Biochemist: The target is a putative quorum-sensing-regulated virulence factor from Bacteroidia: MSKGRYDNDEMPFGKHRGTKMANVPAQYLKYIYDEGIVSIKRWNDVYWYIRDNMDAIEKELNEQKS

The starting antibody Fv, with its heavy (HC) and light (LC) chains each numbered sequentially, is: VH: QVQLVQSGAEVKKPGSSVKVSCKASGGSISDYAFSWVRQAPGQGLEWMGGIVPLYEIINYAQKFQGRVTITADESSAYMELSSLRSEDTAVYYCATKPITEPGFPFQYWGQGTLVTVSS VL: DIQMTQSPSTLSASVGDRVTITCRASQNINNNLAWYQQKPGKAPNLLIYKASNLHTGVPSRFSGSGSGTEFTLTISSLQPDDLATYYCQQSHFLTTFGQGTKVEVK

Backbone model:
């Protein structure tokens, strides 16, 4: 089992590079996950952070649909 | 919807570089993710890399890492391939998909650009 | 990278035949698979996305199925216009195309 990032770790690439993971927008995290930008093979720790927090990410996105 | 028009055919010598442009019209470039796909004569499609301008994401296929550079401006995406070899002779396509549907496959394709690498 | 293997490489069939093309992934890609049709001298056209969804304007004789590592494209009744090469493409991690299946009409 690979260890993911924690909330205070920084996003390592892209538009939100340097932003604490807890503050990276849910839409962005969902995008890079669904688009296959991150995976077990590349940005593994970002991939596991998103998987570990997917329920919260999706809940936030559903609340934003109104 | 969005239309993709690529720059014209090029003949290059081994060791040189080529830069192919892909102009997007009929839509905002920031609404799309762009990819470059090539096809050598009689061969299949080969993904080279892509760019998501809105999200400042660039990815390259492992095979091309170090030789390919993909960029974009307000209206166009670009692909530059360096250290050209004869096996790089191919038709180079740009292709796009909307960022609003992650995982959506390439919906719009350019007409292709033939790059010929010969002595 | 995720490898995509298509079979067969070439297929000959008569007008009206049911045609099936298979695509196999080297790892689980869920439903992150698309099918494209390419006619000679032209760019590819999207047929199927997310394994089984028909793209707008694609004839209903085309269908896709499968998940995980094995996927099929089916043409229920082959037409002369379906003479083309067909490619699968995964989007689970980056992008990889299958090597293609050339469909010839007898």
């Amino acid at each position: 089992m690979s260890k993911g990032r924690y909330d205070n770790d920084e996003m390592p690439f892209g538009k939100h590079r340097g932003t604490k993971m807890a503050n990276v927008p849910a839409q962005y995290l969902k995008y890079i996950y669904d688009e296959g930008i991150v995976s077990i093979k590349r940005w593994n720790d970002v991939y596991w952070y998103i998987r570990d927090n997917m329920d919260a990410i999706e809940k936030e996105l559903n609340e934003q649909k109104s | 919807q969005v239309q993709l028009v690529q720059s014209g055919a090029e003949v290059k010598k081994p060791g040189s570089s080529v830069k192919v442009s892909c102009k997007a019209s009929g839509g905002s470039i920031s609404d799309y993710a762009f990819s470059w796909v090539r096809q050598a004569p009689g061969q299949g499609l080969e993904w080279m890399g892509g760019i998501v301008p809105l999200y400042e994401i660039i990815n390259y296929a492992q095979k091309f890492q170090g030789r390919v550079t993909i960029t974009a401006d307000e209206s166009s995406a670009y692909m530059e391939l360096s250290s050209l070899r004869s096996e790089d002779t191919a038709v180079y396509y740009c292709a796009t998909k909307p960022i609003t549907e992650p995982g959506f496959p390439f919906q719009y394709w350019g007409q292709g650009t033939l790059v010929t690498v010969s002595s | 990278d995720i490898q995509m293997t298509q079979s067969p490489s070439t297929l000959s069939a008569s007008v009206g035949d049911r045609v099936t093309i298979t695509c196999r992934a080297s790892q689980n890609i869920n439903n992150n698979l698309a099918w494209y049709q390419q006619k000679p001298g032209k760019a590819p056209n999207l047929l199927i996305y997310k394994a089984s969804n028909l793209h707008t304007g694609v004839p209903s004789r085309f269908s896709g199925s499968g998940s995980g590592t094995e996927f099929t494209l089916t043409i229920s009744s082959l037409q002369p216009d379906d003479l083309a090469t067909y490619y699968c493409q995964q989007s689970h991690f980056l992008t990889t195309f299958g090597q293609g299946t050339k469909v010839e009409v007898k």

Structural biologist: Nothing here is measured; all structures and effects on binding are computed predictions.

Biochemist: What is your verdict on HC E56->Y + HC I99->W: a help, a hindrance, or neither?

Structural biologist: A large predicted hindrance. In the starting design, our first reference, HC E56 lies against target K15 and HC I99 against target Y31. With both replaced, the antibody cannot be placed reliably on the target. The aromatic rings may be too bulky, but neither can be blamed individually.

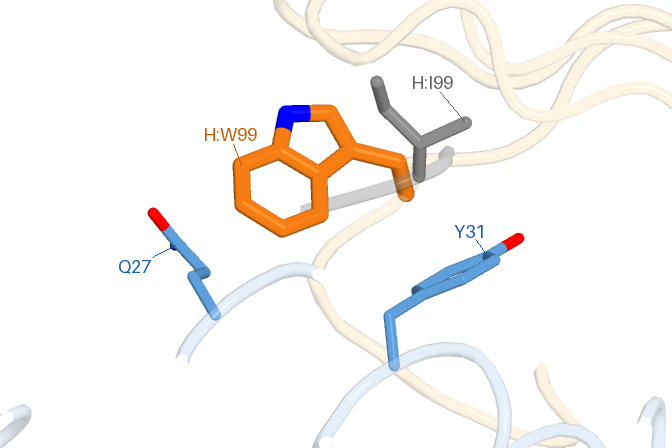
HC I99->W near target Q27 and Y31, with the old side chain gray, the new one orange and target residues blue. Each close-up shows one of several predicted models, with close polar atoms joined by dashes; a bond that most other predictions lack is treated as absent in the text.

Biochemist: What happens to binding if we go with HC G103->S?

Structural biologist: It is predicted to weaken. This CDR-H3 position hydrogen-bonds to target E35 through its backbone either way, so the contacts don't explain the loss. Perhaps the loop needs glycine's flexibility or small size.

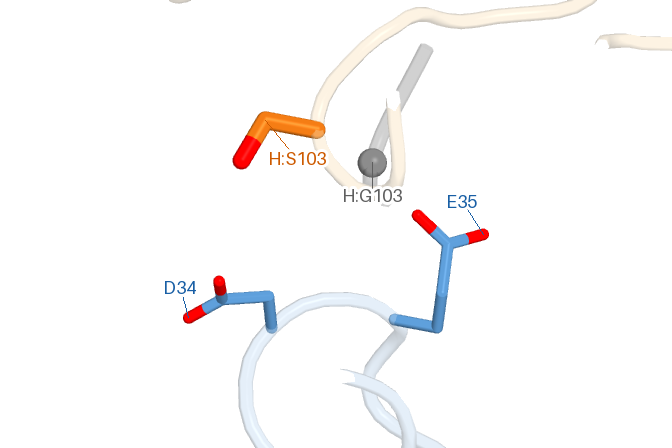
HC G103->S beside target D34 and E35.

Biochemist: Would HC I99->R tighten or loosen the grip?

Structural biologist: Neither, by the prediction, so the reference stays. Arginine rests against target Y31 as isoleucine does. Its long hydrocarbon stem may supply similar packing, while its charge finds no evident partner.

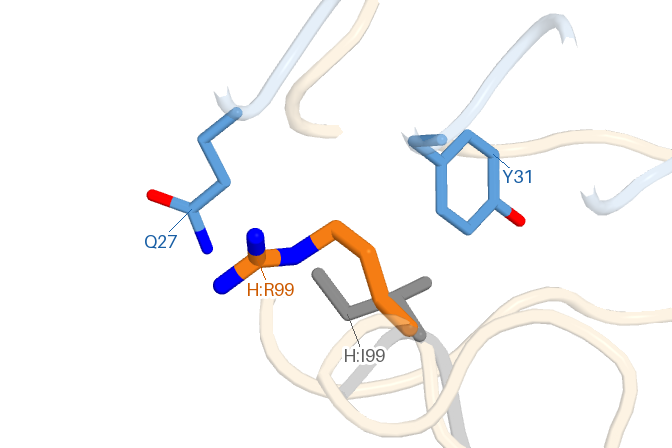
HC I99->R with target Q27 and Y31.

Biochemist: Gain, loss or no change from LC L94->R?

Structural biologist: A predicted loss. The leucine, in CDR-L3, shares a backbone hydrogen bond with target G36. Arginine loses that bond and brings a positive charge close to target R42, which probably repels it.

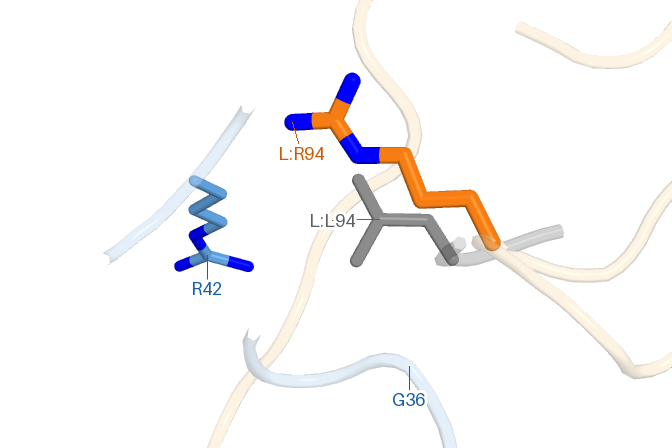
LC L94->R near target G36 and R42.

Biochemist: True or false: relative to the reference, HC I99->M + LC H92->Q would favor binding.

Structural biologist: True, as modelled, and this candidate becomes the reference. Methionine keeps the packing against target Y31, while glutamine, like histidine, only grazes target G36. Elsewhere, HC I57 gains contact with target F13, and LC L94 takes over from LC F93 against target R42. Flexible methionine may fit the tyrosine ring better, but the credit belongs to the pair.

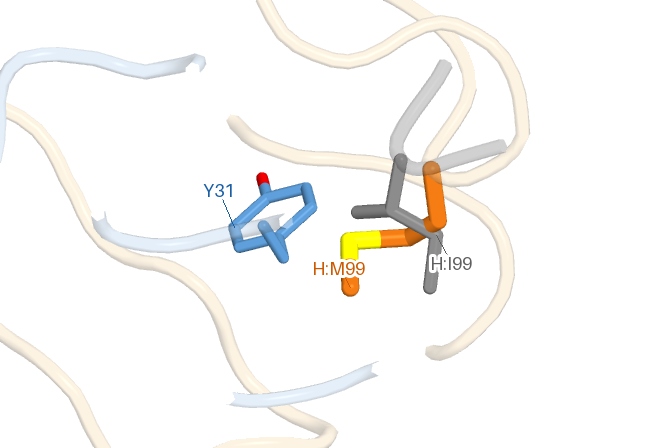
HC I99->M beside target Y31.

Biochemist: Is HC M99->V + LC F93->L a help, a hindrance, or neither?

Structural biologist: A major hindrance in the prediction. The shorter valine scarcely reaches target Y31, and LC position 93 switches from target S39 to R42. HC I57 also leaves target F13. New contacts, HC P102 against target E35 and a hydrogen bond from LC Q27 to target K41, apparently don't compensate.

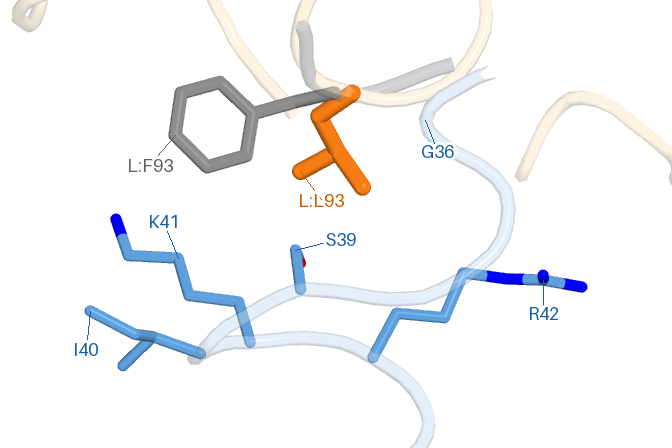
LC F93->L with target S39, K41 and R42.

Biochemist: What happens with LC F93->L alone?

Structural biologist: Predicted binding gets weaker, though less than with the pair. Leucine again trades target S39 for R42, and LC Q27 again bonds to target K41. The aromatic ring seems preferable here, and the milder loss suggests that valine at HC 99 carries its own cost.

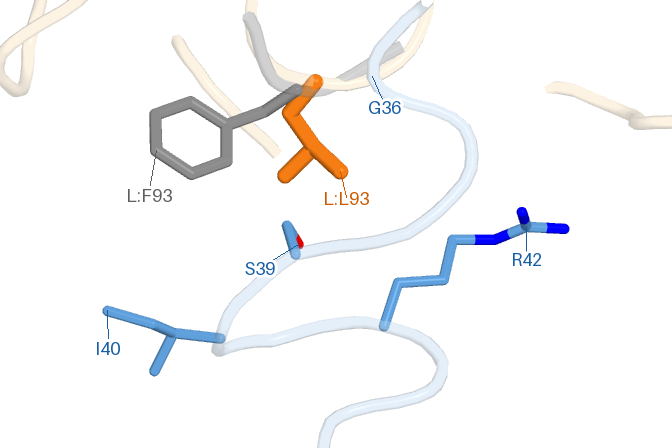
LC F93->L near target G36, S39 and R42.

Biochemist: Would HC G103->M tighten or loosen the hold on the target?

Structural biologist: It is expected to loosen it. Methionine keeps the backbone bond to target E35 and adds packing there, but HC I57 loses target F13, HC P102 loses target Y31, and LC F93 loses target S39. Making room for a side chain may disturb the surrounding fit.

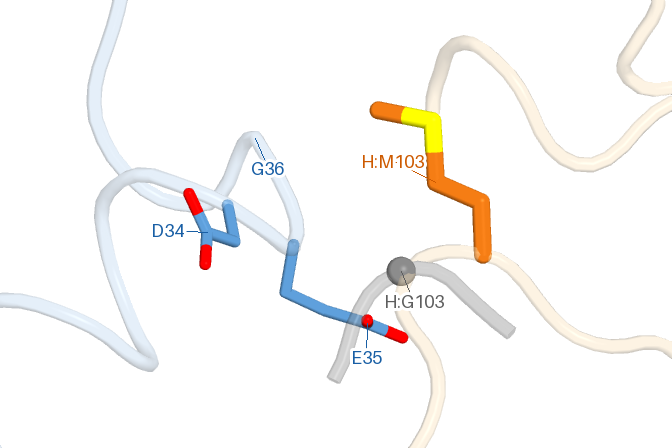
HC G103->M with target D34, E35 and G36.

Biochemist: Gain, loss or no change from HC L54->E?

Structural biologist: A computed gain, making this the new reference. Leucine in CDR-H2 hardly meets target K15, whereas glutamate forms a salt bridge with it. HC Y55 also gains a backbone hydrogen bond to target Y28. Giving the lysine an oppositely charged partner is the likely benefit.

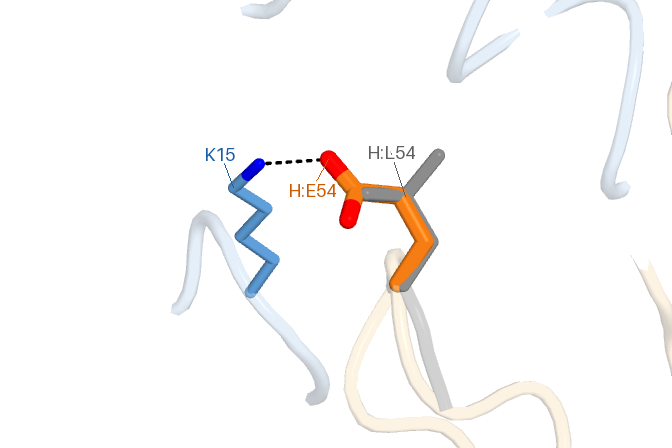
HC L54->E beside target K15.

Biochemist: True or false: LC S91->A would favor binding over the reference.

Structural biologist: True, the prediction says, and alanine is carried forward. Serine only skims target D34, E35 and G36, and alanine just brushes E35, but the neighbors rearrange. LC Q92 now hydrogen-bonds to the backbone of target D34 and lies against target E35, while LC F93 forms a backbone-to-backbone bond with that glutamate.

In exchange, HC I57 leaves target F13, HC P102 leaves target Y31, and HC N59 loses its hydrogen bond to target R42. The benefit looks indirect: removing the hydroxyl may let CDR-L3 settle against the end of the target helix.

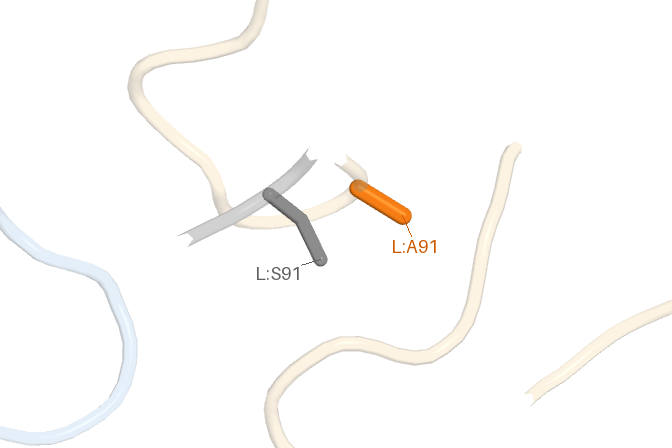
LC S91->A, with the old binder laid onto the new pose.

Biochemist: Your verdict on LC L94->V: help, hindrance, or neither?

Structural biologist: Neither, really, as modelled, so leucine stays. Both side chains sit against target G36 and R42. Valine adds contact with target I37 and a backbone bond to target E35, yet these bring no clear advantage. Either aliphatic residue seems adequate.

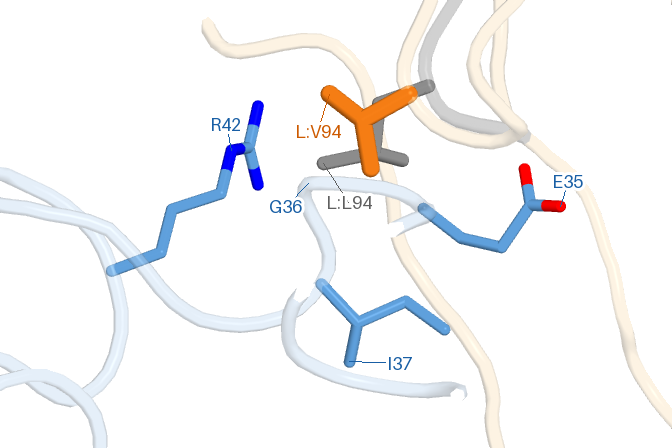
LC L94->V among target E35, G36, I37 and R42.

Biochemist: What happens to binding with HC E54->D + HC Y55->L?

Structural biologist: It weakens in the prediction. Aspartate keeps the charge but is a carbon shorter, and the salt bridge to target K15 disappears. Leucine retains tyrosine's backbone bonds to target K15 and Y28 and its packing against target Y28 and Y31, although HC V52 loses target Y31. This candidate alone can't apportion the blame.

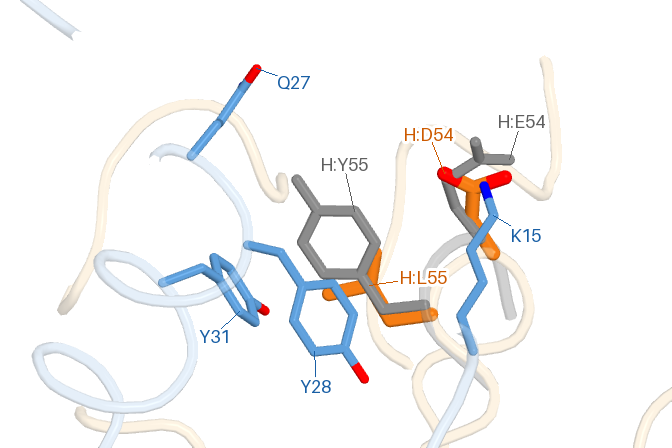
HC E54->D + HC Y55->L with target K15, Y28 and Y31.

Biochemist: Would HC Y55->L by itself tighten or loosen the grip?

Structural biologist: Loosen it, as computed. Leucine again keeps tyrosine's partners, but both HC V52 and HC M99 lose their packing against target Y31. The ring may help organize this hydrophobic cluster. Since leucine alone gives a similar setback to the pair, the cost of aspartate remains uncertain.

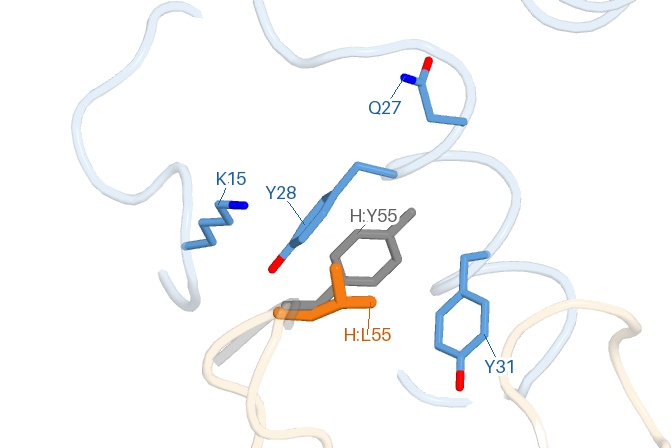
HC Y55->L near target K15, Y28 and Y31.

Biochemist: Gain, loss or no change from HC Y55->G?

Structural biologist: A large predicted loss. The backbone bonds to target K15 and Y28 survive, but no side chain remains to cover target Y28 and Y31. With tyrosine ahead of leucine and glycine well behind, a broad, preferably aromatic surface appears to matter here.

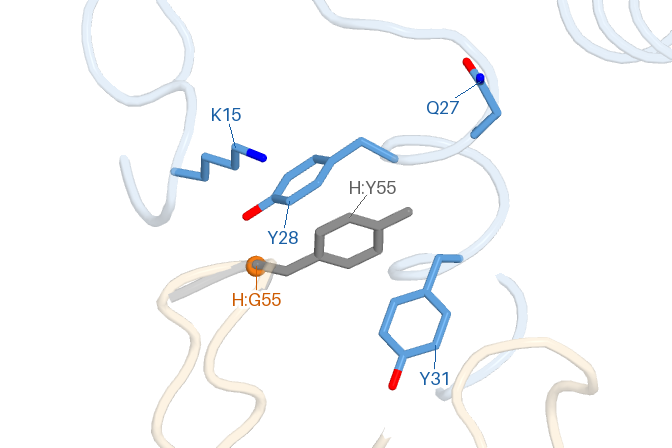
HC Y55->G with target K15, Y28 and Y31.

Biochemist: True or false: HC N59->W would improve on the reference.

Structural biologist: False; it is predicted to disfavor binding. In this reference, the asparagine makes only glancing contact with target I37 and R42. Tryptophan leans on that arginine, but HC Y55 loses its backbone bond to target Y28, perhaps because the added bulk shifts CDR-H2.

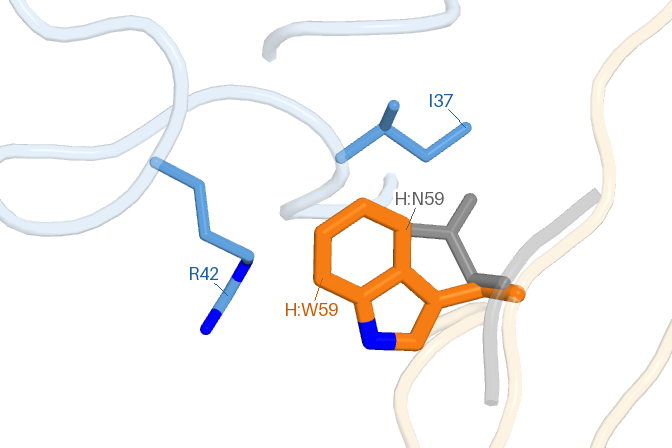
HC N59->W beside target I37 and R42.

Biochemist: Would you call HC G103->R + LC F93->L a help, a hindrance, or neither?

Structural biologist: A severe hindrance to modelled binding. Arginine keeps the backbone bond to target E35, packs against it and bonds to the backbone of target D34, while HC N59 regains target R42. But leucine gives up phenylalanine's hydrogen bonds to target E35 and its packing with target E35 and I37, resting on R42 instead. LC Q92 loses target D34 and E35, and LC L94 loses target G36, so CDR-L3 seems to be unseated.

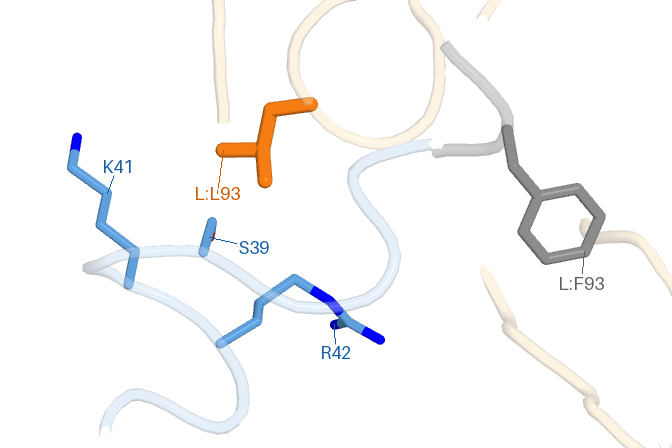
LC F93->L near target S39, K41 and R42, with the old binder laid onto the new pose.

Biochemist: What happens if we go with HC G103->R + LC F93->T?

Structural biologist: Predicted binding gets much weaker. Arginine again keeps the backbone bond and adds packing at target E35, while threonine loses phenylalanine's contacts and merely grazes target G36 and R42. LC Q92 and LC L94 lose the same partners as before. Arginine may crowd CDR-L3, the missing ring may release it, or both; neither replacement is isolated.

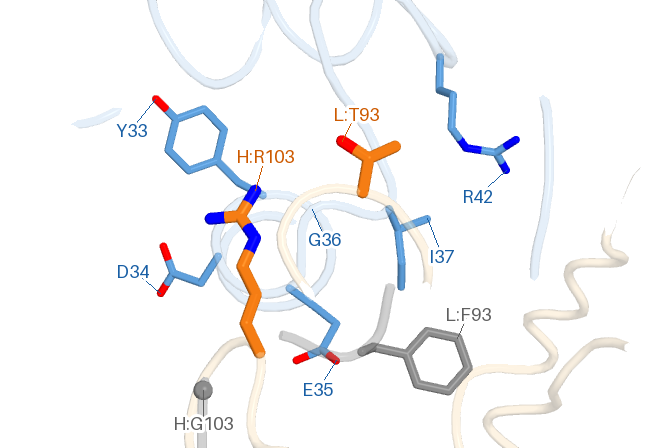
HC G103->R + LC F93->T with target D34, E35, G36, I37 and R42.

Biochemist: Which candidate is best overall?

Structural biologist: The one carrying HC L54->E + HC I99->M + LC S91->A + LC H92->Q. It is predicted to bind far better than the start, with a confidently modelled interface: VH: QVQLVQSGAEVKKPGSSVKVSCKASGGSISDYAFSWVRQAPGQGLEWMGGIVPEYEIINYAQKFQGRVTITADESSAYMELSSLRSEDTAVYYCATKPMTEPGFPFQYWGQGTLVTVSS VL: DIQMTQSPSTLSASVGDRVTITCRASQNINNNLAWYQQKPGKAPNLLIYKASNLHTGVPSRFSGSGSGTEFTLTISSLQPDDLATYYCQQAQFLTTFGQGTKVEVK

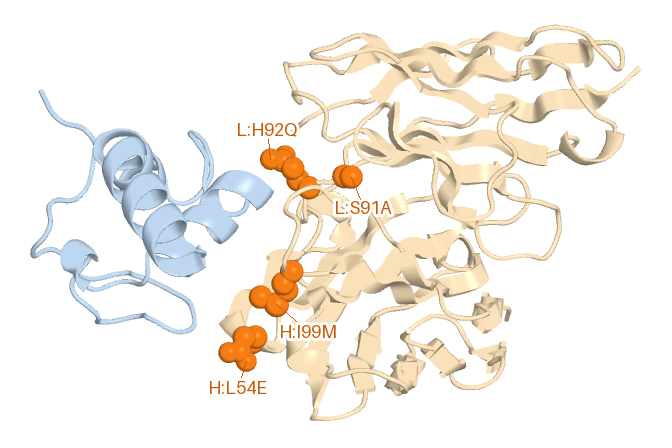
The whole final complex, with the target pale blue, the binder pale orange and side chains that differ from the start as orange spheres.

Biochemist: So what does this target want from a binder?

Structural biologist: The predictions favor hydrophobic cover for target Y28 and Y31: an aromatic ring at HC 55, flanked by HC V52 and I57, and a side chain with enough reach at HC 99, such as methionine. For target K15, they favor glutamate at HC 54, with HC E56 packed alongside.

Target E35 is the other hub, held by a salt bridge from HC K97, by the backbone of HC G103, and by LC Q92 and F93. There the predictions prefer glycine at HC 103, alanine at LC 91 and phenylalanine at LC 93. Target R42 meets an aliphatic residue at LC 94 and, in the best candidate, forms a salt bridge with LC D1.

They disfavor adding a side chain at HC 103, removing the ring at HC 55 or LC 93, placing tryptophan at HC 59 or positive charge at LC 94, and probably shortening HC 99 to valine. Extra contacts at one position often fail to improve predicted binding when the neighbors lose theirs.